Antibody mutations at the surface of a cupin domain

The starting design is an antibody Fv set against several strands and a loop of a cupin type-2 domain-containing protein from the Terrabacteria group.

Target sequence: MCTDPTPPNLLIHPDRVERFDRGGGVTTLPYVGRWNSGTATVTTGQTVFQPGTGLPLHSHNVEESVLVLDGEATAEIDGEFFDLEAGQATWVPAGVPHRFLNRGEGVLRIYWVYGGRDVTRTITATGETFEHLSAHDKGGAPTV

Starting design: VH: EVTLKESGPALVKPTQTLTLTCTFSGFSRSNNKVRVGWIRQPPGKALEWLANINPKGTKRYNPSLKNRLTISKDTSKNQVVLTMTNMDPVDTATYYCARQGPSNITVWGQGTMVTVSS VL: DIQMTQSPSSLSASVGDRVTITCLASEDVFDFVAWYQQKPGKAPKLLIYAASELYSGVPSRFSGSGSGTDYTLTISSLQPEDFATYYCQQFFRRKQTFGGGTKVEIK

In silico complex, binder last:
């Protein structure tokens, strides 16, 4: 029995989101997206990298902006490398290969925003394309 | 085009402190935007990384030598200085300064041989 | 600390031979591997960066490959000027480490 309507997802609590283990010490916390808003035109979240971890090169069907929340990041974007610290941000156009790496000694936290609601991920090395946060994106072999 | 040149003593006695200076030469608009490091090579042996300093002044040291090393920069003179305390004959080596990119070492100095003996 | 185990420590080969040198990293280094050539009495020179990217001005007979922990430098057709010592380096973590070197001698 429910006595009150469920409030809209206007406020995201990191402790209450479903965490996605991407493998290799990398965890994604989805914030805003089609899973919690029927009208959102952006997809956002946080990714947490343990020291010495990273993801394979990939691209998206939409543009992406990433803000470093905490720690030190190395971004590889279209073959160029950038060292970033908290408060710095990147913009990556749709289709451009990129990745983030934590080469530091502490935890890296980034906040990302995709410019769309139906986001894909294409692994650069294999050319395979998956939906963002699909089963292939959760600790499975395709994310390698 | 930037070049690097190491300067310092060729001979140091045990227990003394070594001070090496890396001087940038050649014109560059971004001399203050590069990471500079120090690497040494004992005669006939492999390279060993010692330290680097980034454009913001953040310093990184080889942990096995951290208590003996100090790196600093003087942007007004286009110099990076390495100090290594308590020198020992095992520290005899060629010392290189180097311009470090994000994923490699792009420019090496010619190196300066430092001998540590009585 | 990431250890870089380089093999062989030395080799002899004839002009025209294909030469392969390997480095094993103790942990994943995410392709942050560089290869250097050092001739006697000279500073090292960069050959390959990012595991497989040929540095500008380096002859195309040099190539790099590998991923994860296993990396390889290949010289497709050895030339007399290629006698030197070759070093791999990981640049992934803050403490950079080099392999022990491979001395290549031309017969």
């Amino acid at each position: 029995m429910c006595t009150d309507p469920t409030p809209p997802n206007l406020l995201i609590h990191p402790d209450r989101v479903e965490r996605f283990d991407r493998g290799g010490g990398v965890t994604t916390l989805p914030y805003v997206g089609r899973w919690n808003s029927g009208t959102a035109t952006v997809t956002t979240g946080q990714t947490v990298f343990q020291p010495g971890t990273g993801l394979p090169l990939h691209s998206h069907n939409v543009e992406e902006s990433v803000l470093v929340l905490d720690g030190e990041a190395t971004a590889e974007i279209d073959g160029e490398f950038f060292d970033l610290e908290a408060g710095q941000a990147t913009w990556v156009p749709a289709g451009v290969p990129h990745r983030f790496l934590n080469r530091g000694e502490g935890v890296l936290r980034i906040y990302w925003v995709y410019g769309g609601r139906d986001v894909t991920r294409t692994i650069t090395a294999t050319g395979e394309t998956f939906e963002h946060l699909s089963a292939h994106d959760k600790g499975g072999a395709p994310t390698v | 085009e930037v070049t690097l040149k190491e300067s310092g003593p060729a001979l140091v006695k045990p227990t003394q402190t070594l001070t090496l200076t890396c001087t940038f030469s050649g014109f560059s608009r971004s001399n203050n935007k590069v990471r500079v490091g120090w690497i040494r090579q004992p005669p006939g042996k492999a390279l060993e990384w010692l330290a680097n300093i980034n454009p913001k002044g953040t310093k990184r040291y080889n942990p096995s030598l951290k208590n003996r090393l100090t790196i600093s920069k003087d942007t007004s003179k286009n110099q990076v200085v390495l100090t290594m305390t308590n020198m020992d004959p095992v520290d005899t080596a060629t010392y290189y300064c180097a311009r470090q990119g994000p994923s490699n070492i792009t420019v090496w100095g010619q190196g300066t041989m430092v001998t540590v003996s009585s | 600390d990431i250890q870089m185990t380089q093999s062989p420590s030395s080799l002899s080969a004839s002009v025209g031979d294909r030469v392969t040198i390997t480095c094993l990293a103790s942990e994943d280094v995410f392709d942050f591997v560089a290869w250097y050539q050092q001739k006697p009495g000279k500073a090292p020179k960069l050959l390959i960066y990012a595991a497989s990217e040929l540095y500008s001005g380096v002859p195309s007979r040099f190539s790099g490959s590998g991923s994860g922990t296993d990396y390889t430098l290949t010289i497709s057709s050895l030339q007399p000027e290629d006698f030197a010592t070759y070093y791999c380096q990981q640049f992934f973590r803050r403490k950079q480490t080099f392999g022990g070197g491979t001395k290549v001698e031309i017969k």

Numbering runs sequentially along each chain. Light-chain F30, F32 and F92 gather around target L101, while light-chain R93 and R94 form salt bridges with target E105 and E72, respectively. Heavy-chain R35, K56 and R60 pair with target D83, E85 and E72, and heavy-chain P102 rests on target F81. Every structure and every effect on binding here comes from computation, not experiment. Each mutant is compared with the parent, the best design up to that point.

1. Would heavy-chain P102V + light-chain F30D bind less well than the parent? Yes, far less well, by prediction. In the parent, the proline touches target F81 and the phenylalanine covers target T53, G54 and L101. Aspartate probably suits that uncharged patch poorly, but the mutant cannot be placed reliably, and either mutation could be responsible.

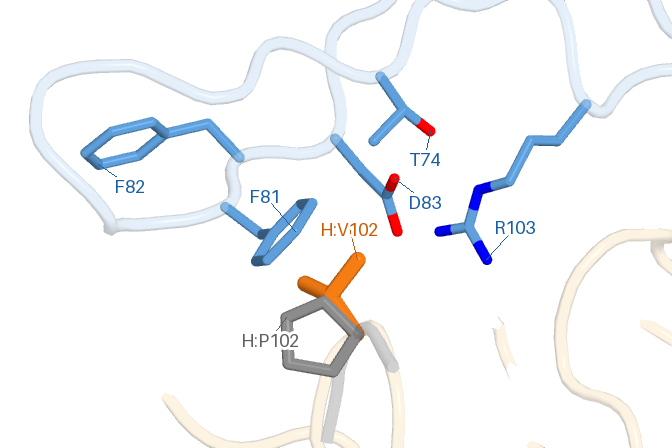
Heavy-chain P102V near target F81 and R103, with the old side chain gray, the new one orange and target residues blue. Only one of the repeated predictions is pictured each time, with dashes for its possible hydrogen bonds; the discussion ignores those that don't recur across predictions.

2. Would you expect light-chain F30N + F92A to loosen the hold on the target? Yes, the predicted hold loosens greatly. Light-chain F92 normally lies across target G52, L101 and R103, so target L101 loses neighbouring rings together. No dependable pose emerges, though lost hydrophobic packing is a plausible cause.

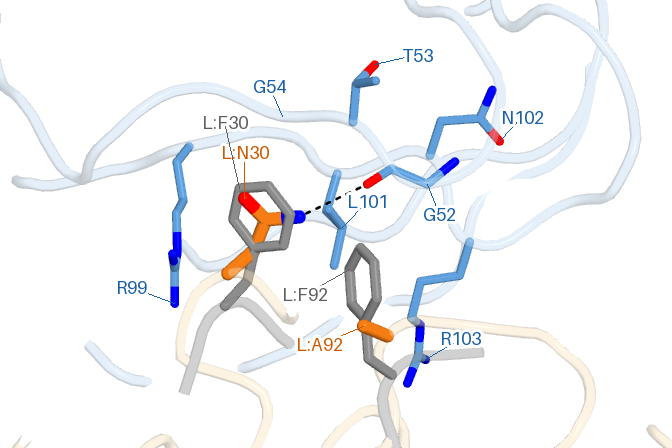
Light-chain F30N + F92A beside target G52, T53, G54, L101 and R103.

3. What binding outcome would you expect from light-chain F30W + F32H? Binding is likely much impaired. The parent's light-chain F32 sits against target F81, L101 and R103; the mutant's placement is uncertain. Both replacements are aromatic, but tryptophan is bulkier and histidine more polar, suggesting that having rings is not enough.

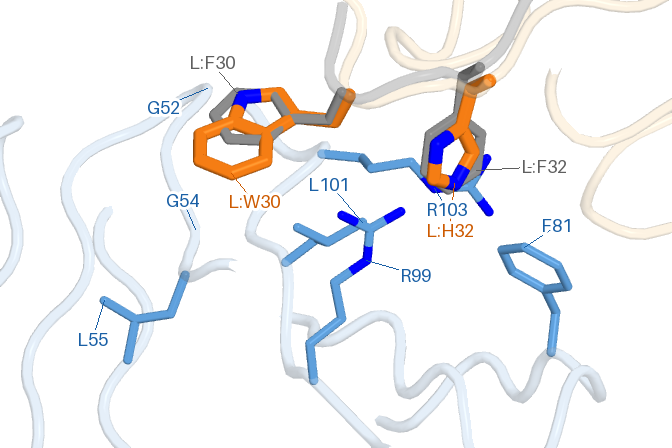
Light-chain F30W + F32H with target G54, F81, L101 and R103.

4. Is light-chain F32N + R93E better, worse or a tie? Far worse, as computed, with no trustworthy pose. Besides removing a ring, this mutant reverses the charge of an arginine that pairs with target E105 and hydrogen-bonds to the target G104 backbone. Repulsion may compound the lost packing.

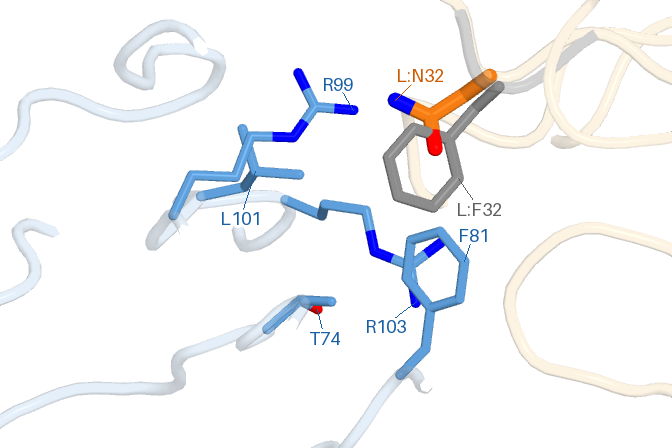
Light-chain F32N, laid onto the parent's pose, near target F81, L101 and R103.

5. Does light-chain F30T + R94Q gain affinity? No, predicted affinity falls sharply. Threonine keeps the backbone hydrogen bond to target R99 but loses the ring's packing. Glutamine still touches target E105 but gives up the salt bridge to target E72. New contacts elsewhere, including a hydrogen bond from heavy-chain N54 to target E85, apparently cannot compensate.

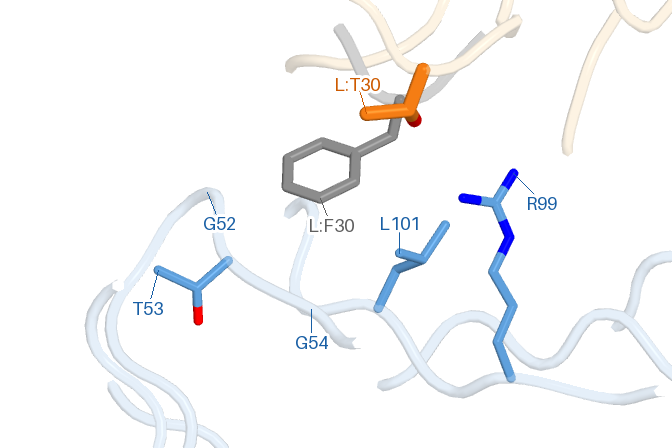
Light-chain F30T beside target T53, G54, R99 and L101.

6. Would heavy-chain R35K + light-chain R93H bind less well than the parent? Yes, it is predicted to bind less well. Lysine preserves the salt bridge to target D83 but sits near the positive target R103. Histidine only grazes target G52, losing the arginine's bonds to target G104 and E105. Either change could contribute.

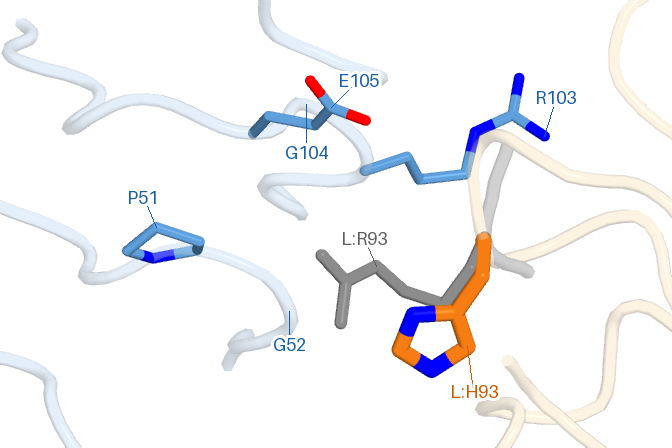
Light-chain R93H with target G52, G104 and E105.

7. Should light-chain F32R + R94L loosen the hold? Yes, the modelled hold is much looser. Arginine still lies against target F81 and L101 but brings positive charge near target R103, as heavy-chain R35 now does too. Leucine exchanges the salt bridge to target E72 for contact with target R103 and G104, including a backbone hydrogen bond. The electrostatic costs may outweigh that gain.

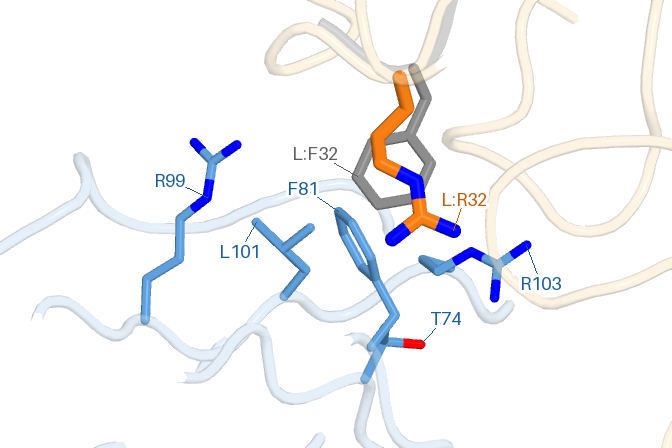
Light-chain F32R among target F81, L101 and R103.

8. How should light-chain D31E + F92L compare with the parent? Its binding is likely much impaired, and its position is unresolved. The original aspartate only brushes target R99, and glutamate keeps its charge. Suspicion therefore falls on losing the ring over target G52, L101 and R103, although the pair does not isolate it.

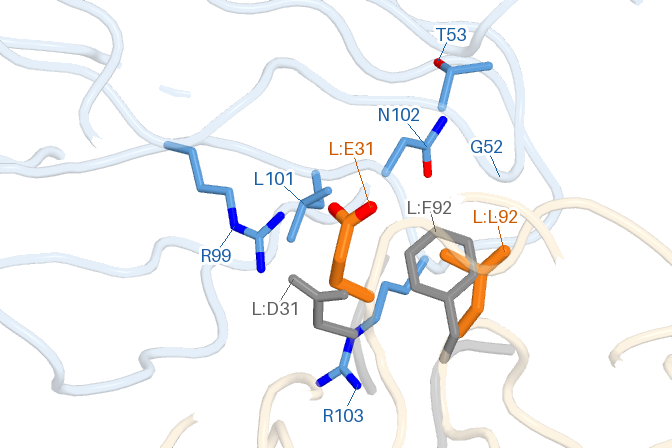
Light-chain D31E + F92L near target G52, R99, L101 and R103.

9. Better, worse or a tie for light-chain F30Q + F32D? Far worse, by prediction. Rings that flank target L101 give way to polar side chains, which are costly to remove from water. That may explain the result, but there is no reliable pose to inspect.

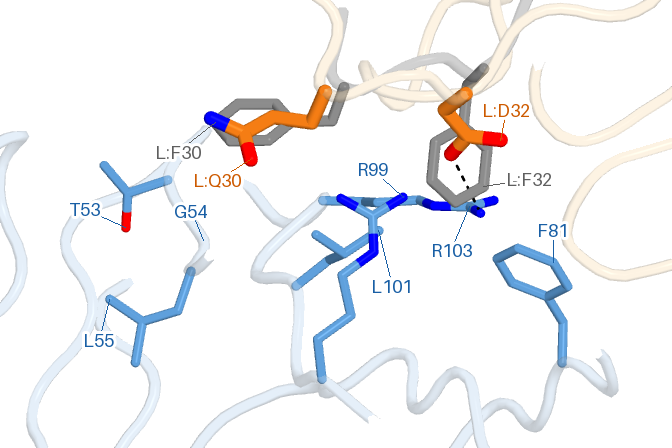
Light-chain F30Q + F32D with target T53, F81, L101 and R103.

10. Does heavy-chain G101Y + light-chain R94Y gain affinity? Yes, predicted affinity improves, and this mutant replaces the starting design as the parent. Light-chain Y94 trades the salt bridge to target E72 for a hydrogen bond to target T74 and packing along target R103 and G104. Heavy-chain position 101 makes no lasting target contact before or after, while heavy-chain P102 eases away from target F81 and R103. The light-chain tyrosine's combination of ring and hydroxyl may explain the gain, but its partner could act indirectly.

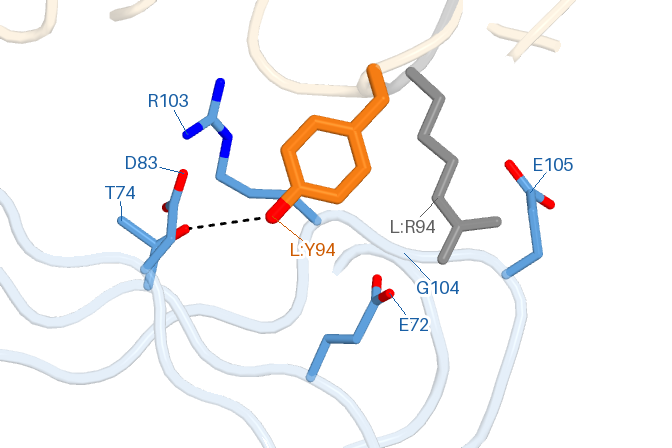
Light-chain R94Y beside target E72, T74, R103 and G104.

11. Would heavy-chain P102E + light-chain Q96S bind less well than this parent? Yes, less well in the prediction. A proline that just skims target F81 becomes an acid near target D83, while light-chain position 96 has no steady contact either way. Heavy-chain K33 gains a hydrogen bond to the target F81 backbone. Repulsion from this particular acidic neighbour is possible, as is an indirect cost of the serine.

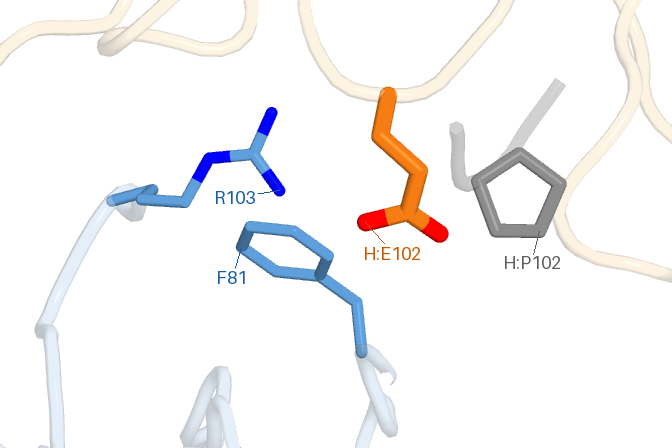
Heavy-chain P102E with target F81 and R103.

12. Would you expect light-chain F92E + Y94Q to loosen the hold? Yes, the computed hold weakens greatly. Both original rings lie against target R103, and the tyrosine also bonds to target T74. Flexible polar replacements probably cannot supply the same broad surfaces, though the mutant's own contacts remain uncertain.

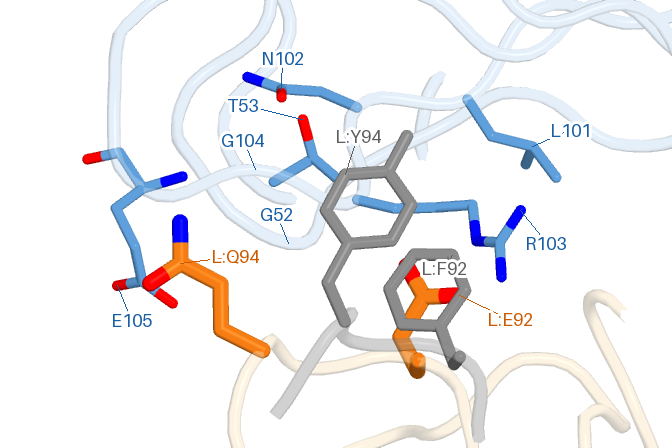
Light-chain F92E + Y94Q, laid onto the parent's pose, near target G52, L101, R103 and G104.

13. What outcome would you expect from heavy-chain P102E + light-chain F32L? Binding is likely comparable, and the parent stays. Leucine keeps contact with target F81 but loses target L101 and R103, and the glutamate this time approaches target E80. Additions may offset these costs: light-chain F92 reaches target T53, while heavy-chain K33 and light-chain Y94 gain hydrogen bonds to the target backbone.

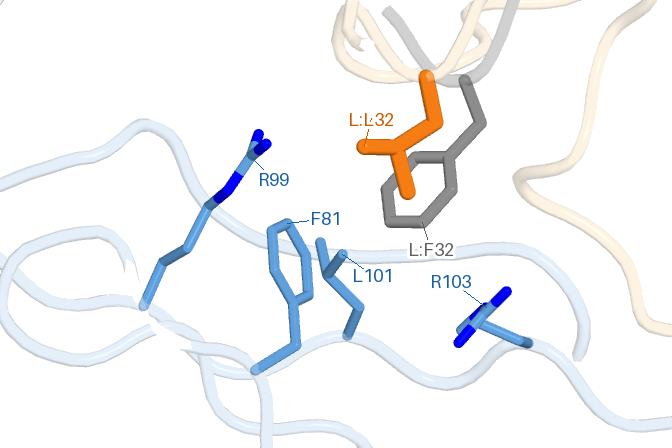
Light-chain F32L beside target F81, L101 and R103.

14. Would you call heavy-chain N32E + light-chain Y94R better, worse or a tie? Worse, as modelled. Arginine recovers its salt bridge to target E72 but gives up the tyrosine's contacts with target T74, R103 and G104. Heavy-chain position 32 has no steady contact in either form, so the result supports, without proving, a preference for the tyrosine.

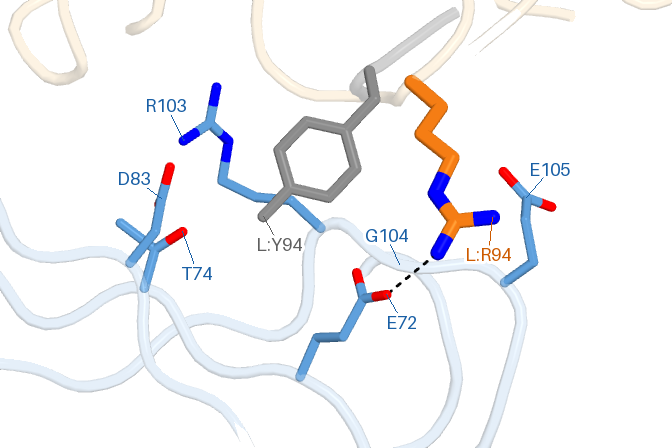
Light-chain Y94R with target E72, T74, R103 and E105.

15. Does heavy-chain K33Y + light-chain F32W gain affinity? No, predicted affinity drops steeply. Tyrosine reaches target F82 where lysine has no stable contact, and tryptophan adds target T74 to the phenylalanine's existing partners. These contacts do not explain the loss.

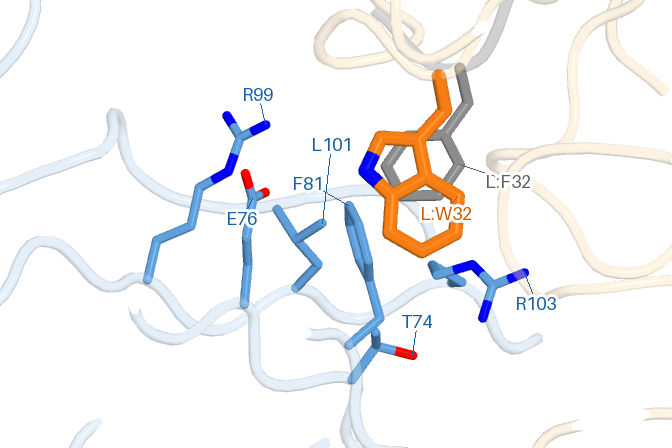
Light-chain F32W among target T74, F81, L101 and R103.

16. Would heavy-chain S103V + light-chain F91L bind less well than the parent? No, it is predicted to bind better, and it becomes the parent. Valine settles against target F81, where serine has no steady contact, and heavy-chain P102 returns to that ring. Leucine retains the backbone hydrogen bond to target R103. Heavy-chain R60 gains a salt bridge to target D83, while replacing heavy-chain R35 as the positive charge near target R103. Fuller hydrophobic cover of target F81 plausibly helps, but neither mutation is tested alone.

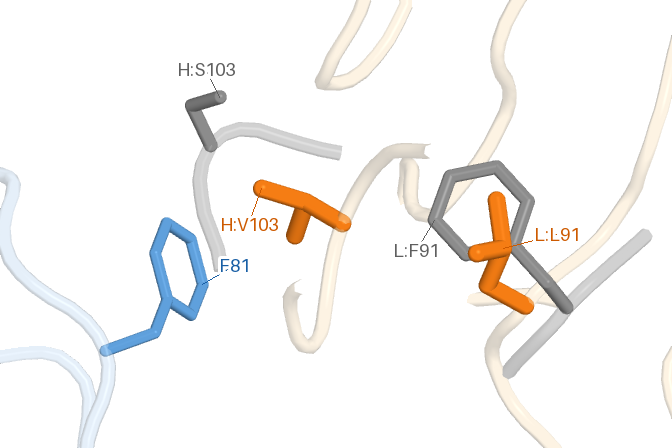
Heavy-chain S103V + light-chain F91L with target F81.

17. Should light-chain F30K + F92L loosen the hold? Yes, the predicted hold is far looser. Lysine keeps contact with target T53, R99 and L101 but loses target G54. Leucine scarcely reaches target G52, L101 and R103, and its backbone bond to the last is gone. Flat rings seem to cover this glycine-rich surface more effectively.

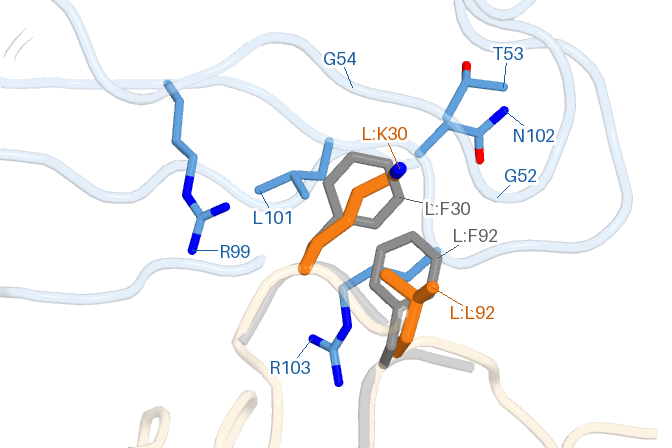
Light-chain F30K + F92L near target G52, T53, G54, L101 and R103.

The best design overall is mutant 16, which carries heavy-chain G101Y + S103V and light-chain F91L + R94Y and is predicted to bind far better than the starting design.

Final design: VH: EVTLKESGPALVKPTQTLTLTCTFSGFSRSNNKVRVGWIRQPPGKALEWLANINPKGTKRYNPSLKNRLTISKDTSKNQVVLTMTNMDPVDTATYYCARQYPVNITVWGQGTMVTVSS VL: DIQMTQSPSSLSASVGDRVTITCLASEDVFDFVAWYQQKPGKAPKLLIYAASELYSGVPSRFSGSGSGTDYTLTISSLQPEDFATYYCQQLFRYKQTFGGGTKVEIK

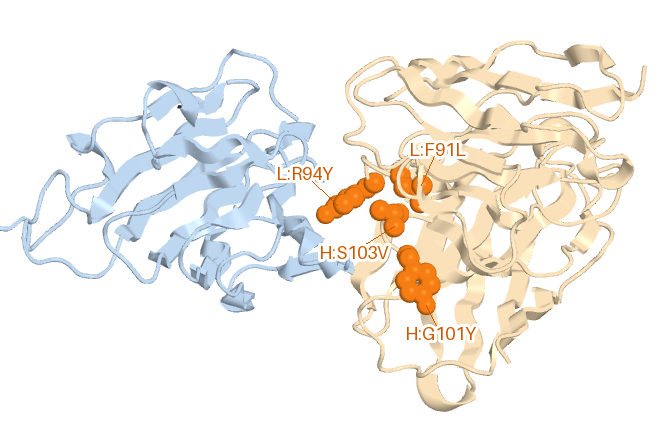
The whole final complex, with the target pale blue, the binder pale orange and side chains that differ from the start as orange spheres.

What, then, does this target want? Because the mutations come in pairs, preferences at single positions are inferences. The predictions favor phenylalanines at light-chain 30 and 92, covering target L101 and the strand from G52 to G54; every mutant that replaces either fares far worse. Light-chain 32 suits a moderately sized hydrophobic side chain against target F81: phenylalanine, or leucine in one tolerated pairing. Heavy-chain P102 and V103 add compact nonpolar cover to the same target ring.

Along the target loop from R103 to E105, the predictions favor backbone hydrogen bonds from light-chain 91 and 92, arginine at light-chain 93 to pair with target E105, and tyrosine at light-chain 94, which lies on the loop and, in the final model, hydrogen-bonds to target E72. Positive heavy-chain K33, K56 and R60 meet target E80, E85 and D83, respectively. The predictions argue against polar or charged replacements for the phenylalanines around target L101, against enlarging light-chain 30 or 32 to tryptophan, and against giving up the salt bridge at light-chain 93.